# Reading a binder's grip on a PqqD family protein

## The surface being covered

The target is a PqqD family protein from bacteria, a family named for a protein that helps make the redox cofactor PQQ. Everything said here about structure or binding comes from computer prediction, and nothing has been measured.

Target sequence: MNKRYKGEEKMINMYGIVPRPCVLSETDSDGKIVLLKPKFKSAFTLKFLAPLSRHKDYKIHLDEVGSAIWKRIDGKMNTGKIAEEISREFGDNVDPVFERVGTFIQQLKYAKLIEY

Starting binder sequence: EEEEEEEVSQEVDLEVNEELIDAMFALADALGLDSVYIEQSGPKRPIFIFPNPDDEDEIRMLIFIIEDNRIVAIKLRVRRRRAQ

Structure prediction before any mutation:
């Protein structure tokens, strides 16, 4: 039985992945997305460590491409479709688009900014 | 306004996973860096940049270069403003 290439397997898996946000976001003055990642999650750290910190959140600034991807992360659009739309919006500047979007989505999941 | 820039760079080979990302944020927090910029510049090299808080004279950045789901470089970049 022929097996799909590693790149093709990742692309096919992307159509089965429907990410949704886990964090609040805001839009900066340039129209780019800023994610608000809580520093302290447990009841203990919220009670005892959070009052010692100057800020309760990390601010994660996405660039133009990252912001466009984030705006499509809504729990409804699959990641393969996101990549298709990003390719249409940015053209060759984001090639190879499936790899770039897929890697970005994976990094967002590792950072606990999205779930799927 | 002209900028002066110094950089120290260390090549590494670290697989990106949940634990590594947690460690990156923990390191940034320990250094007082609570903002990060994720740049999708270049096709395969997302960059995590942790700049210092507002400082009128000096901007320090902790930078992680990522290729193929691996951190391949960690950089400390210092950019100084010369608006005098």
């Amino acid at each position: 039985m022929n097996k799909r290439y590693k790149g093709e397997e990742k692309m096919i898996n992307m159509y089965g992945i429907v990410p949704r946000p886990c964090v609040l976001s805001e839009t900066d003055s340039d129209g780019k997305i800023v994610l608000l990642k809580p520093k302290f999650k447990s009841a203990f750290t919220l009670k005892f460590l959070a009052p010692l910190s100057r800020h309760k959140d990390y601010k994660i600034h996405l660039d133009e491409v990252g912001s466009a991807i984030w705006k499509r992360i809504d729990g409804k659009m699959n990641t393969g479709k996101i990549a298709e739309e990003i390719s249409r919006e940015f053209g060759d500047n984001v090639d190879p688009v499936f790899e770039r979007v897929g890697t970005f989505i994976q990094q967002l999941k590792y950072a606990k900014l999205i779930e799927y | 306004e002209e900028e002066e820039e110094e950089e120290v760079s260390q090549e590494v080979d670290l697989e990106v996973n949940e634990e590594l990302i947690d460690a990156m944020f923990a390191l940034a927090d320990a250094l007082g860096l609570d903002s990060v910029y994720i740049e999708q510049s270049g096709p395969k090299r997302p960059i995590f940049i942790f700049p210092n808080p507002d400082d009128e004279d000096e901007i320090r950045m902790l930078i992680f270069i990522i290729e193929d789901n691996r951190i391949v470089a960690i950089k400390l970049r210092v950019r100084r403003r010369r608006a005098q």

The binder covers a target strand, Y58 to L62, and a helix that runs from about E99 to A111. Lysines sit at the edges: K37 and K39 on one side, K109 and K112 on the other. Between them lie greasy or aromatic residues such as I60, F104 and Y110.

The starting binder meets this surface with its first helix and its second strand. On the helix, E18 and D22 form salt bridges with the target's K112, I21 packs against Y110 and A111, F25 rests on K37, Y58 and I60, and D29 pairs with K39. On the strand, V36 and I38 bond backbone to backbone with the target strand, while Q40 and G42 reach R100.

## The pairing strand and the start of the first helix

Kindly let me know what you would expect D34L, in the loop before the binder's second strand, together with V36I, on that strand, to do to the strength of binding, if anything.

Result: Probably weaken it, according to the prediction, so the starting design remains the best. D34 forms a salt bridge with the target's K39, and L34 loses it while keeping its backbone pairing with K59. I36 keeps its own pairing and adds contact with Y58. The likely reason is that uncharged leucine cannot pair with a lysine, though the two mutations are not tested apart.

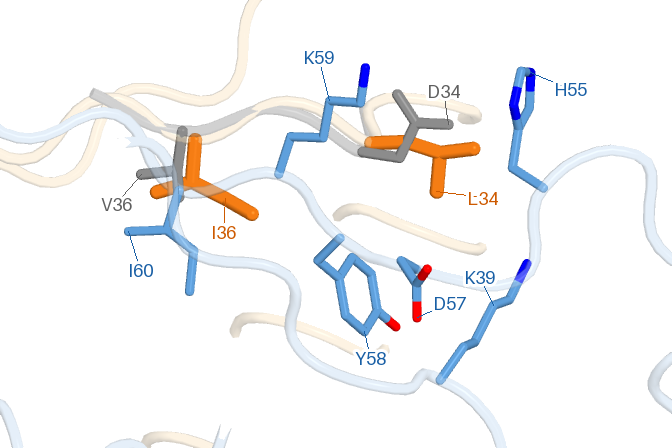
D34L and V36I, with the old side chains gray, the new ones orange and the target's K39, H55, D57, Y58, K59 and I60 blue. Each close-up shows one of several predicted models, with close polar atoms joined by dashes; only those that persist from model to model count as bonds in the text.

Real talk, is E18Y, near the start of the binder's first helix, bad news for binding?

Result: Yes, predicted binding suffers badly, and the starting design stays the best. E18 packs against K112 and forms a salt bridge with it; Y18 meets Y110 instead. The whole modelled pose shifts, and the salt bridges from D22 to K112 and D29 to K39 disappear too. Losing several charge pairs at once probably accounts for much of the drop.

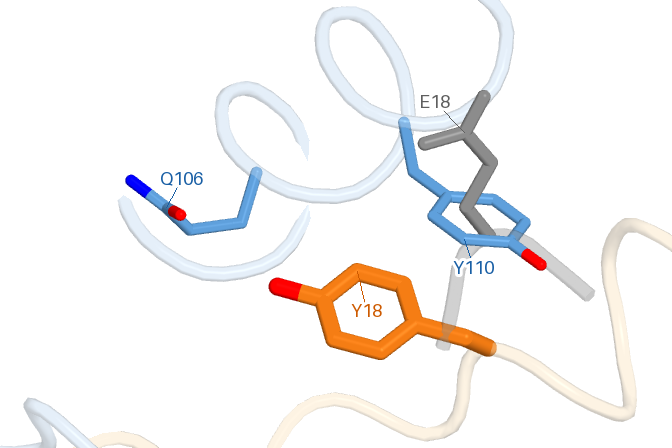
E18Y, with the old binder laid onto the new pose and the target's Q106 and Y110 shown.

Please excuse the basic question, but what does E18Y do to affinity for the target when it comes with P43D, in the loop after the second strand?

Result: It is predicted to reduce it greatly, and the best design so far is unchanged. Before the mutations, E18 pairs with K112 and the backbone of P43 hydrogen-bonds to R100. The model gives no reliable placement for the new design, so its contacts cannot be read. E18Y alone does similar harm, which leaves the part played by P43D unknown.

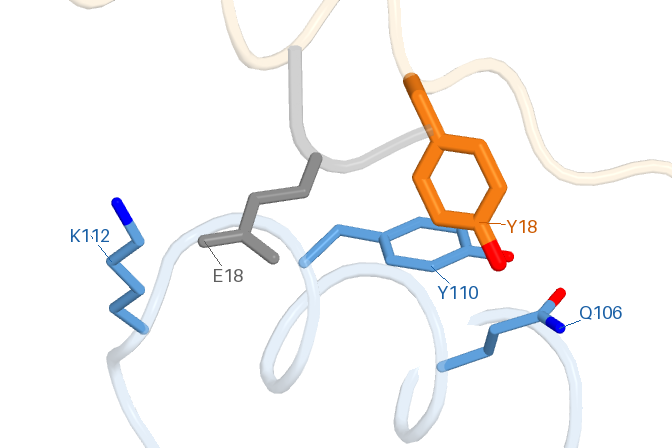
E18Y from the design that also has P43D, laid onto the earlier design's pose, with the target's Q106, Y110 and K112 shown.

## The strand's far end, the helix aromatic and the outer strand

Does G42D, at the far end of the binder's second strand, favour binding or disfavour it?

Result: It disfavours it, by prediction, and the starting design is still the best. G42 offers a backbone hydrogen bond to the target's R100, but D42 holds no lasting contact. Its neighbour P43 also loses a backbone bond to R100, though it now packs against that residue. Perhaps the strand end has little room for a side chain where glycine has none.

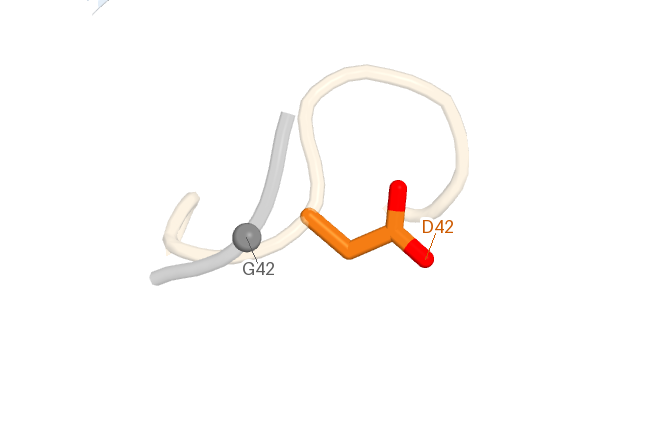
G42D, where no target residue is close enough to be drawn.

Kindly let me know what you would expect F25Y, midway along the first helix, together with E18D, nearer its start, to do to the strength of binding, if anything.

Result: Probably weaken it a great deal, the prediction says, so nothing is carried forward. F25 lies against K37, Y58 and I60, and E18 pairs with K112. No trustworthy pose emerges for the new design, so the fate of these contacts is unknown. Tyrosine does add a polar group to a mostly greasy contact, but the harm cannot be assigned to either mutation.

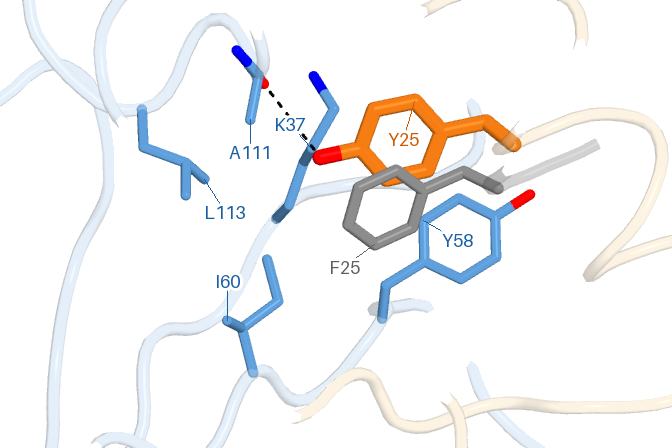
F25Y, with the target's K37, Y58, I60, A111 and L113 shown.

Real talk, is P51E, on the binder's third strand, bad news for binding?

Result: No, good news: predicted binding rises, and P51E is carried forward in a new best design. Neither P51 nor E51 has a lasting contact with the target. Elsewhere F48 gains contact with Q107 while D34 loses its packing on H55. These small changes do not explain the gain.

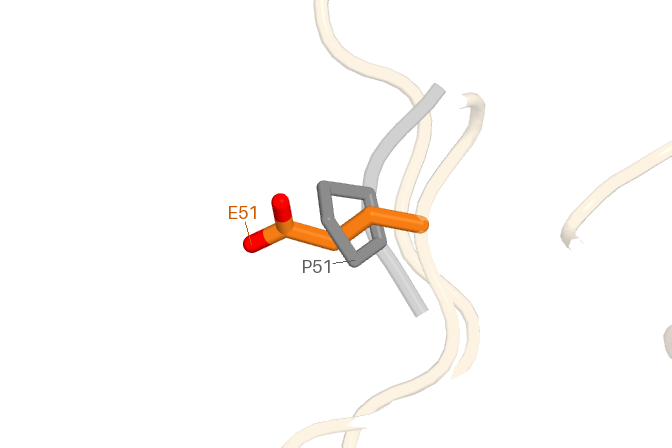
P51E, where no target residue is close enough to be drawn.

Please excuse the basic question, but what does F25L, on the first helix, do to affinity for the target?

Result: It reduces it, in the prediction, so the best design so far keeps F25. L25 still touches K37 and Y58 and keeps the backbone hydrogen bond to Y58, but it loses contact with I60. Leucine is smaller than phenylalanine and has no aromatic ring, so it probably fills this spot less well.

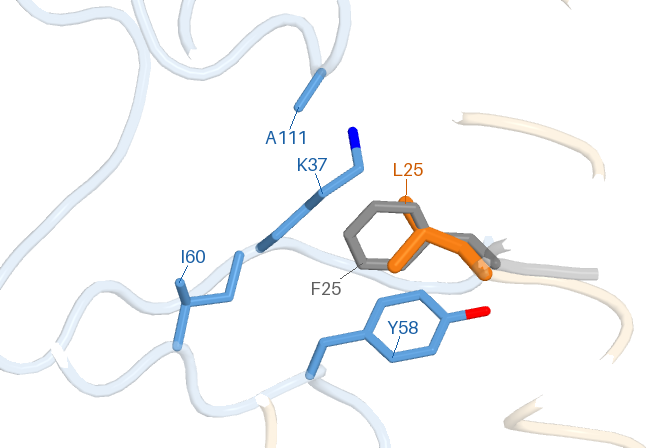
F25L, with the target's K37, Y58, I60 and A111 shown.

## Helix start and strand end

Does E18Y, on the first helix, favour binding or disfavour it when joined by Q40S, on the second strand?

Result: It favours it, by prediction, and both mutations are carried forward in a new best design. Y18 gives up the salt bridge with K112 but packs on K109, Y110 and K112. S40 keeps the contacts Q40 had: backbone hydrogen bonds to D63 and R100, and packing on V65 and F104. Farther along the binder, I66 and N69 gain contacts with the helix residues Q106 and Q107. The contacts do not show which mutation brings the benefit.

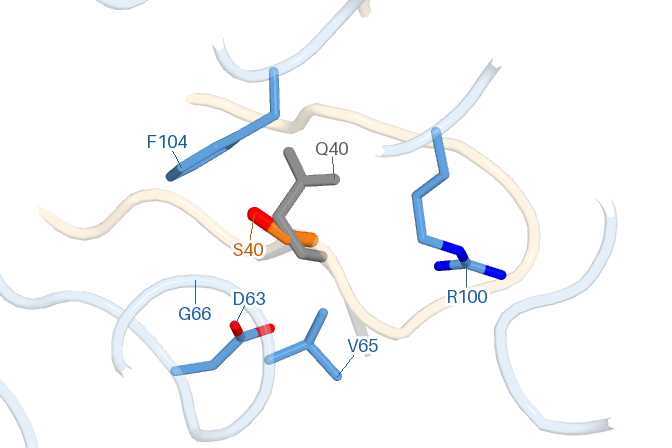
Q40S, with the target's D63, V65, G66, R100 and F104 shown.

Kindly let me know what you would expect S41M, on the second strand, together with Y18L, on the first helix, to do to the strength of binding, if anything.

Result: Probably weaken it, as modelled, so the best design so far stays put. L18 loses contact with K109 but keeps Y110 and K112. M41 packs on V65, V94 and R100, yet loses a backbone hydrogen bond to R100 and another hydrogen bond to D63. A likely factor is that serine's side chain can hydrogen-bond to D63 and methionine's cannot, though two mutations changed together.

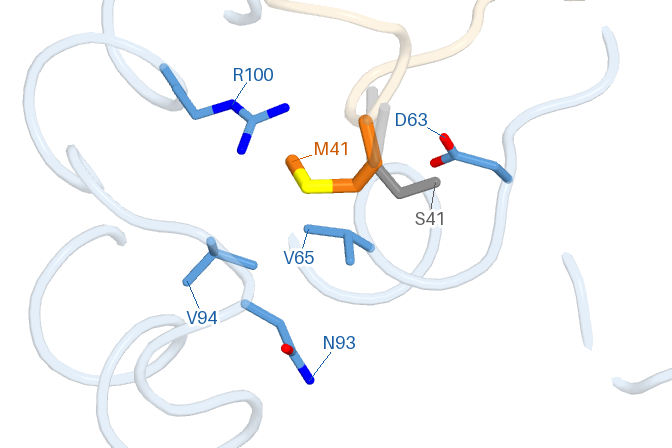
S41M, with the target's D63, V65, N93, V94 and R100 shown.

Real talk, is N17W, in the loop just before the first helix, bad news for binding?

Result: Yes, predicted binding suffers severely, and N17 stays. N17 makes only a glancing contact with Y110, whereas W17 packs firmly against it. In exchange, V16 loses its place on Y110, I38 loses L62, and the backbone of S41 loses D63. The large tryptophan probably crowds its neighbours more than it helps.

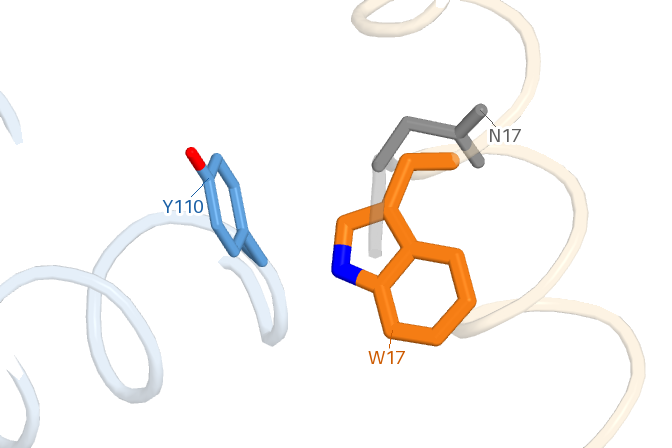
N17W, with the target's Y110 shown.

## The third strand and the aromatic patch

Please excuse the basic question, but what does P46I, on the third strand, do to affinity for the target?

Result: It raises it, by prediction, and P46I is carried forward in a new best design. P46 packs on T103 and Q107; I46 keeps both and adds F104. I38 and S40 lose their own contact with F104, while F25 and D34 regain backbone bonds to Y58 and K59. The gain plausibly comes from a greasy side chain meeting an aromatic one.

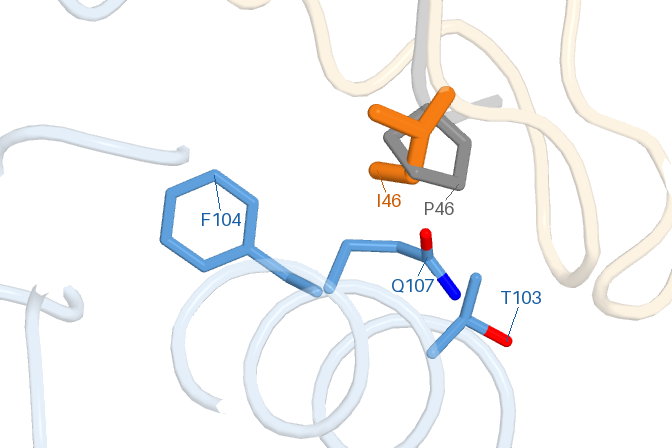
P46I, with the target's T103, F104 and Q107 shown.

Does Y18L, now alone on the first helix, favour binding or disfavour it?

Result: Neither, it seems; the prediction is about level, and the best design so far keeps Y18. L18 loses K109 but still packs on Y110 and K112. Those two contacts are probably enough, and leucine can make them without an aromatic ring. This also makes S41M the likelier culprit in the earlier pair, although the surrounding design has since changed.

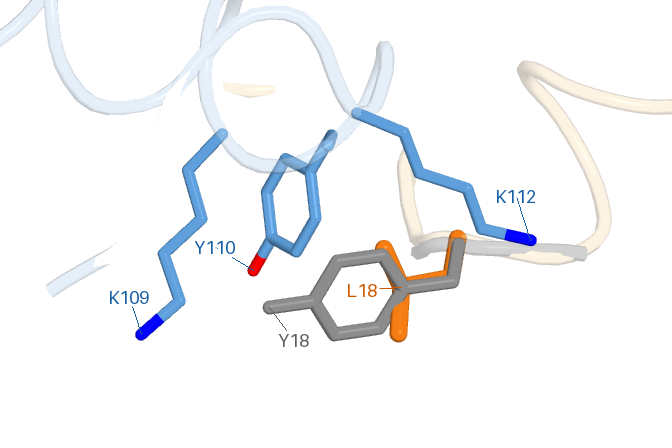
Y18L, with the target's K109, Y110 and K112 shown.

Kindly let me know what you would expect P43A, in the loop after the second strand, together with I21V, on the first helix, to do to the strength of binding, if anything.

Result: Probably nothing, says the prediction, and neither mutation is adopted. V21 packs on Y110 and A111 just as I21 does. A43 keeps its packing on P96 and E99 and its backbone hydrogen bond to T103. Both new side chains are a little smaller but still nonpolar, which fits the small effect.

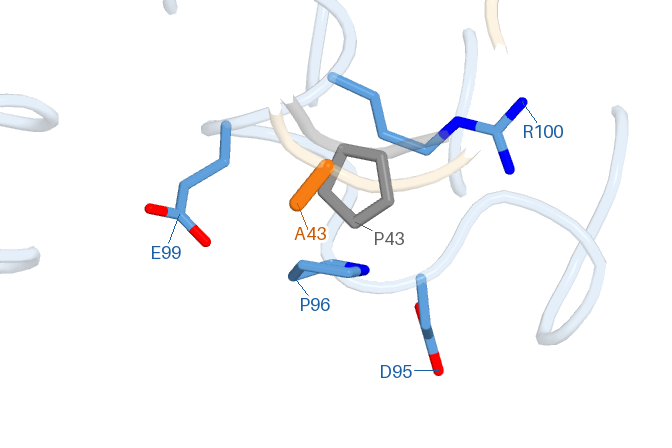
P43A, with the target's D95, P96, E99 and R100 shown.

Real talk, is F25A, on the first helix, together with S40A, on the second strand, bad news for binding?

Result: Yes, predicted binding suffers heavily, and the best design so far is unchanged. F25 covers K37, Y58 and I60, while S40 hydrogen-bonds to D63 and R100. The modelled pose is too uncertain to say what remains. Alanine is far smaller than phenylalanine, a likely part of the loss, but the pair does not show how much belongs to S40A.

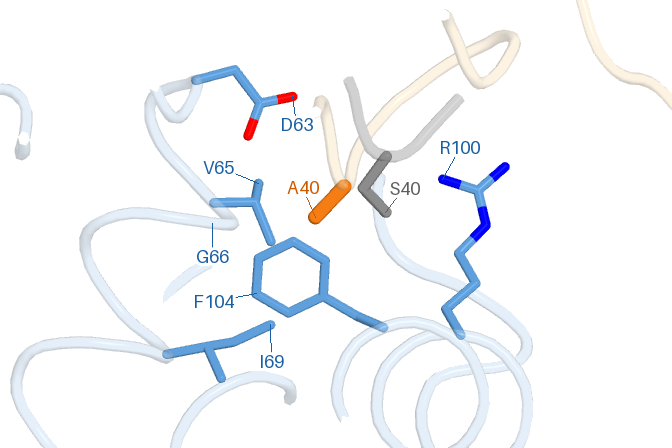
S40A, with the target's D63, V65, G66, I69, R100 and F104 shown.

## The helix face and the middle of the strand

Please excuse the basic question, but what does I21T, on the first helix, do to affinity for the target?

Result: It leaves it alone, as far as the prediction can tell, and I21 is kept. T21 still packs on Y110 and A111. Threonine is more polar than isoleucine but retains some bulk, which is apparently sufficient here.

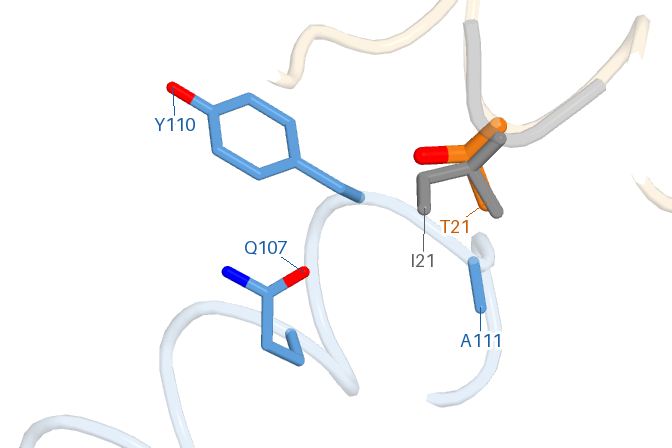
I21T, with the target's Q107, Y110 and A111 shown.

Does Y18E, at the start of the first helix, favour binding or disfavour it?

Result: Neither, it seems; predicted binding is about equal, and Y18 stays. E18 packs on Y110 and K112, losing K109, and no salt bridge with K112 returns. Tyrosine, leucine and glutamate all share those two contacts, so this spot probably makes modest demands in the present design.

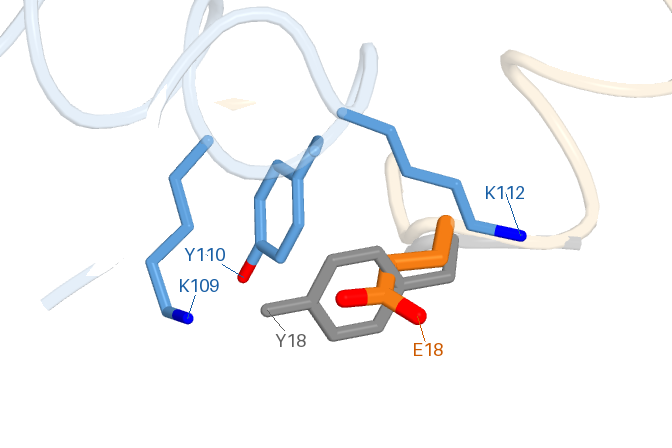
Y18E, with the target's K109, Y110 and K112 shown.

Kindly let me know what you would expect A26H, on the first helix beside F25, to do to the strength of binding, if anything.

Result: Probably nothing, on the computed evidence, and A26 is kept. Both alanine and histidine only graze Y58. The model loses the salt bridge between D22 and K112 and gains packing of D34 on K39. A side chain at the margin of the interface probably has little influence.

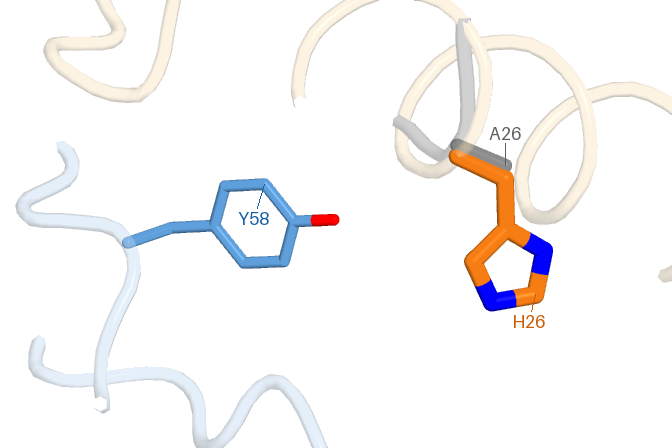
A26H, with the target's Y58 shown.

Real talk, is I38F, in the middle of the second strand, bad news for binding?

Result: No, it's neutral news: predicted binding hardly moves, and I38 stays. F38 keeps I60, L62 and the backbone pairing with H61, then adds F104, Q107, L108 and L113. The contacts do not explain why so much extra packing brings no gain.

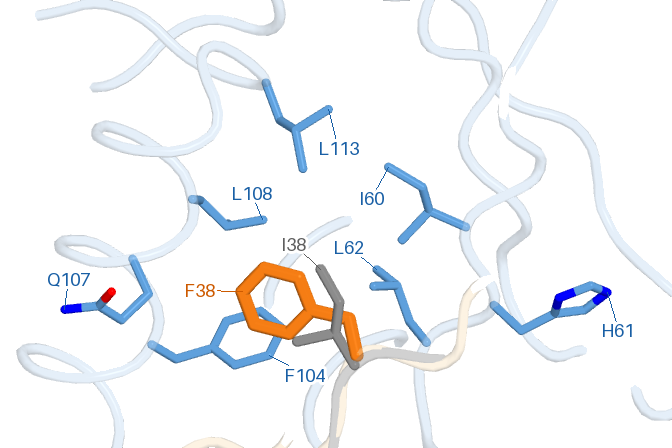
I38F, with the target's I60, H61, L62, F104, Q107, L108 and L113 shown.

## The whole interface

The overall best is the design that gained P46I. It carries E18Y, Q40S, P46I and P51E, and is predicted to bind far better than the starting design.

Final binder sequence: EEEEEEEVSQEVDLEVNYELIDAMFALADALGLDSVYIESSGPKRIIFIFENPDDEDEIRMLIFIIEDNRIVAIKLRVRRRRAQ

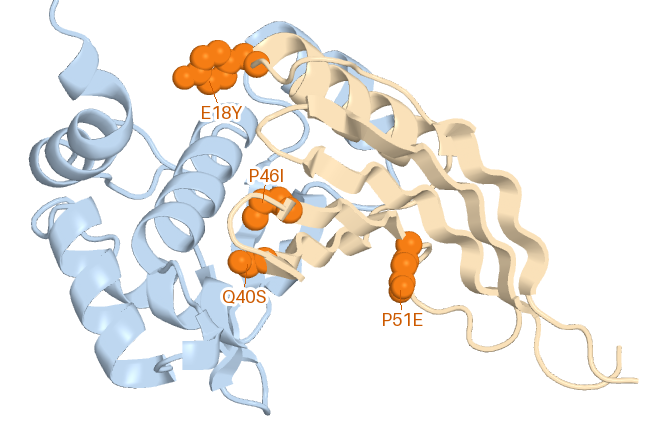
The whole final complex, with the target pale blue, the binder pale orange and the side chains that differ from the start as orange spheres.

## What this target wants from a binder

The predictions favor a large, greasy aromatic at position 25, set against the target's K37, Y58 and I60. Leucine alone is worse there, and tyrosine and alanine each appear in pairs that fare far worse. Nearby, I21 needs only moderate bulk against Y110 and A111, since threonine is tolerated, as is valine when paired with P43A.

Acidic residues suit the lysine edges. D34 and D29 pair with K39, and D22 with K112, but the evidence is partial: D34L was tested only alongside V36I, and A26H loses the D22 pairing at no predicted cost. Position 18 depends on its surroundings. Tyrosine is very harmful in the starting design, yet tyrosine, leucine and glutamate are about equal in the latest one.

Along the second strand, backbone pairing with K59 and H61 lines the binder up with the target. Position 38 accepts isoleucine or phenylalanine. Towards D63 and R100, small residues look safest: glycine at 42, and probably serine at 41. Serine at 40 belongs to a successful pair, but its own share is unproven. On the third strand, isoleucine at 46 suits T103, F104 and Q107, while glutamate at 51 helps for reasons the contacts do not reveal.

What to avoid is bulk that displaces good neighbours, as N17W appears to do, and a side chain at G42. More contact is no guarantee of stronger predicted binding, as I38F shows.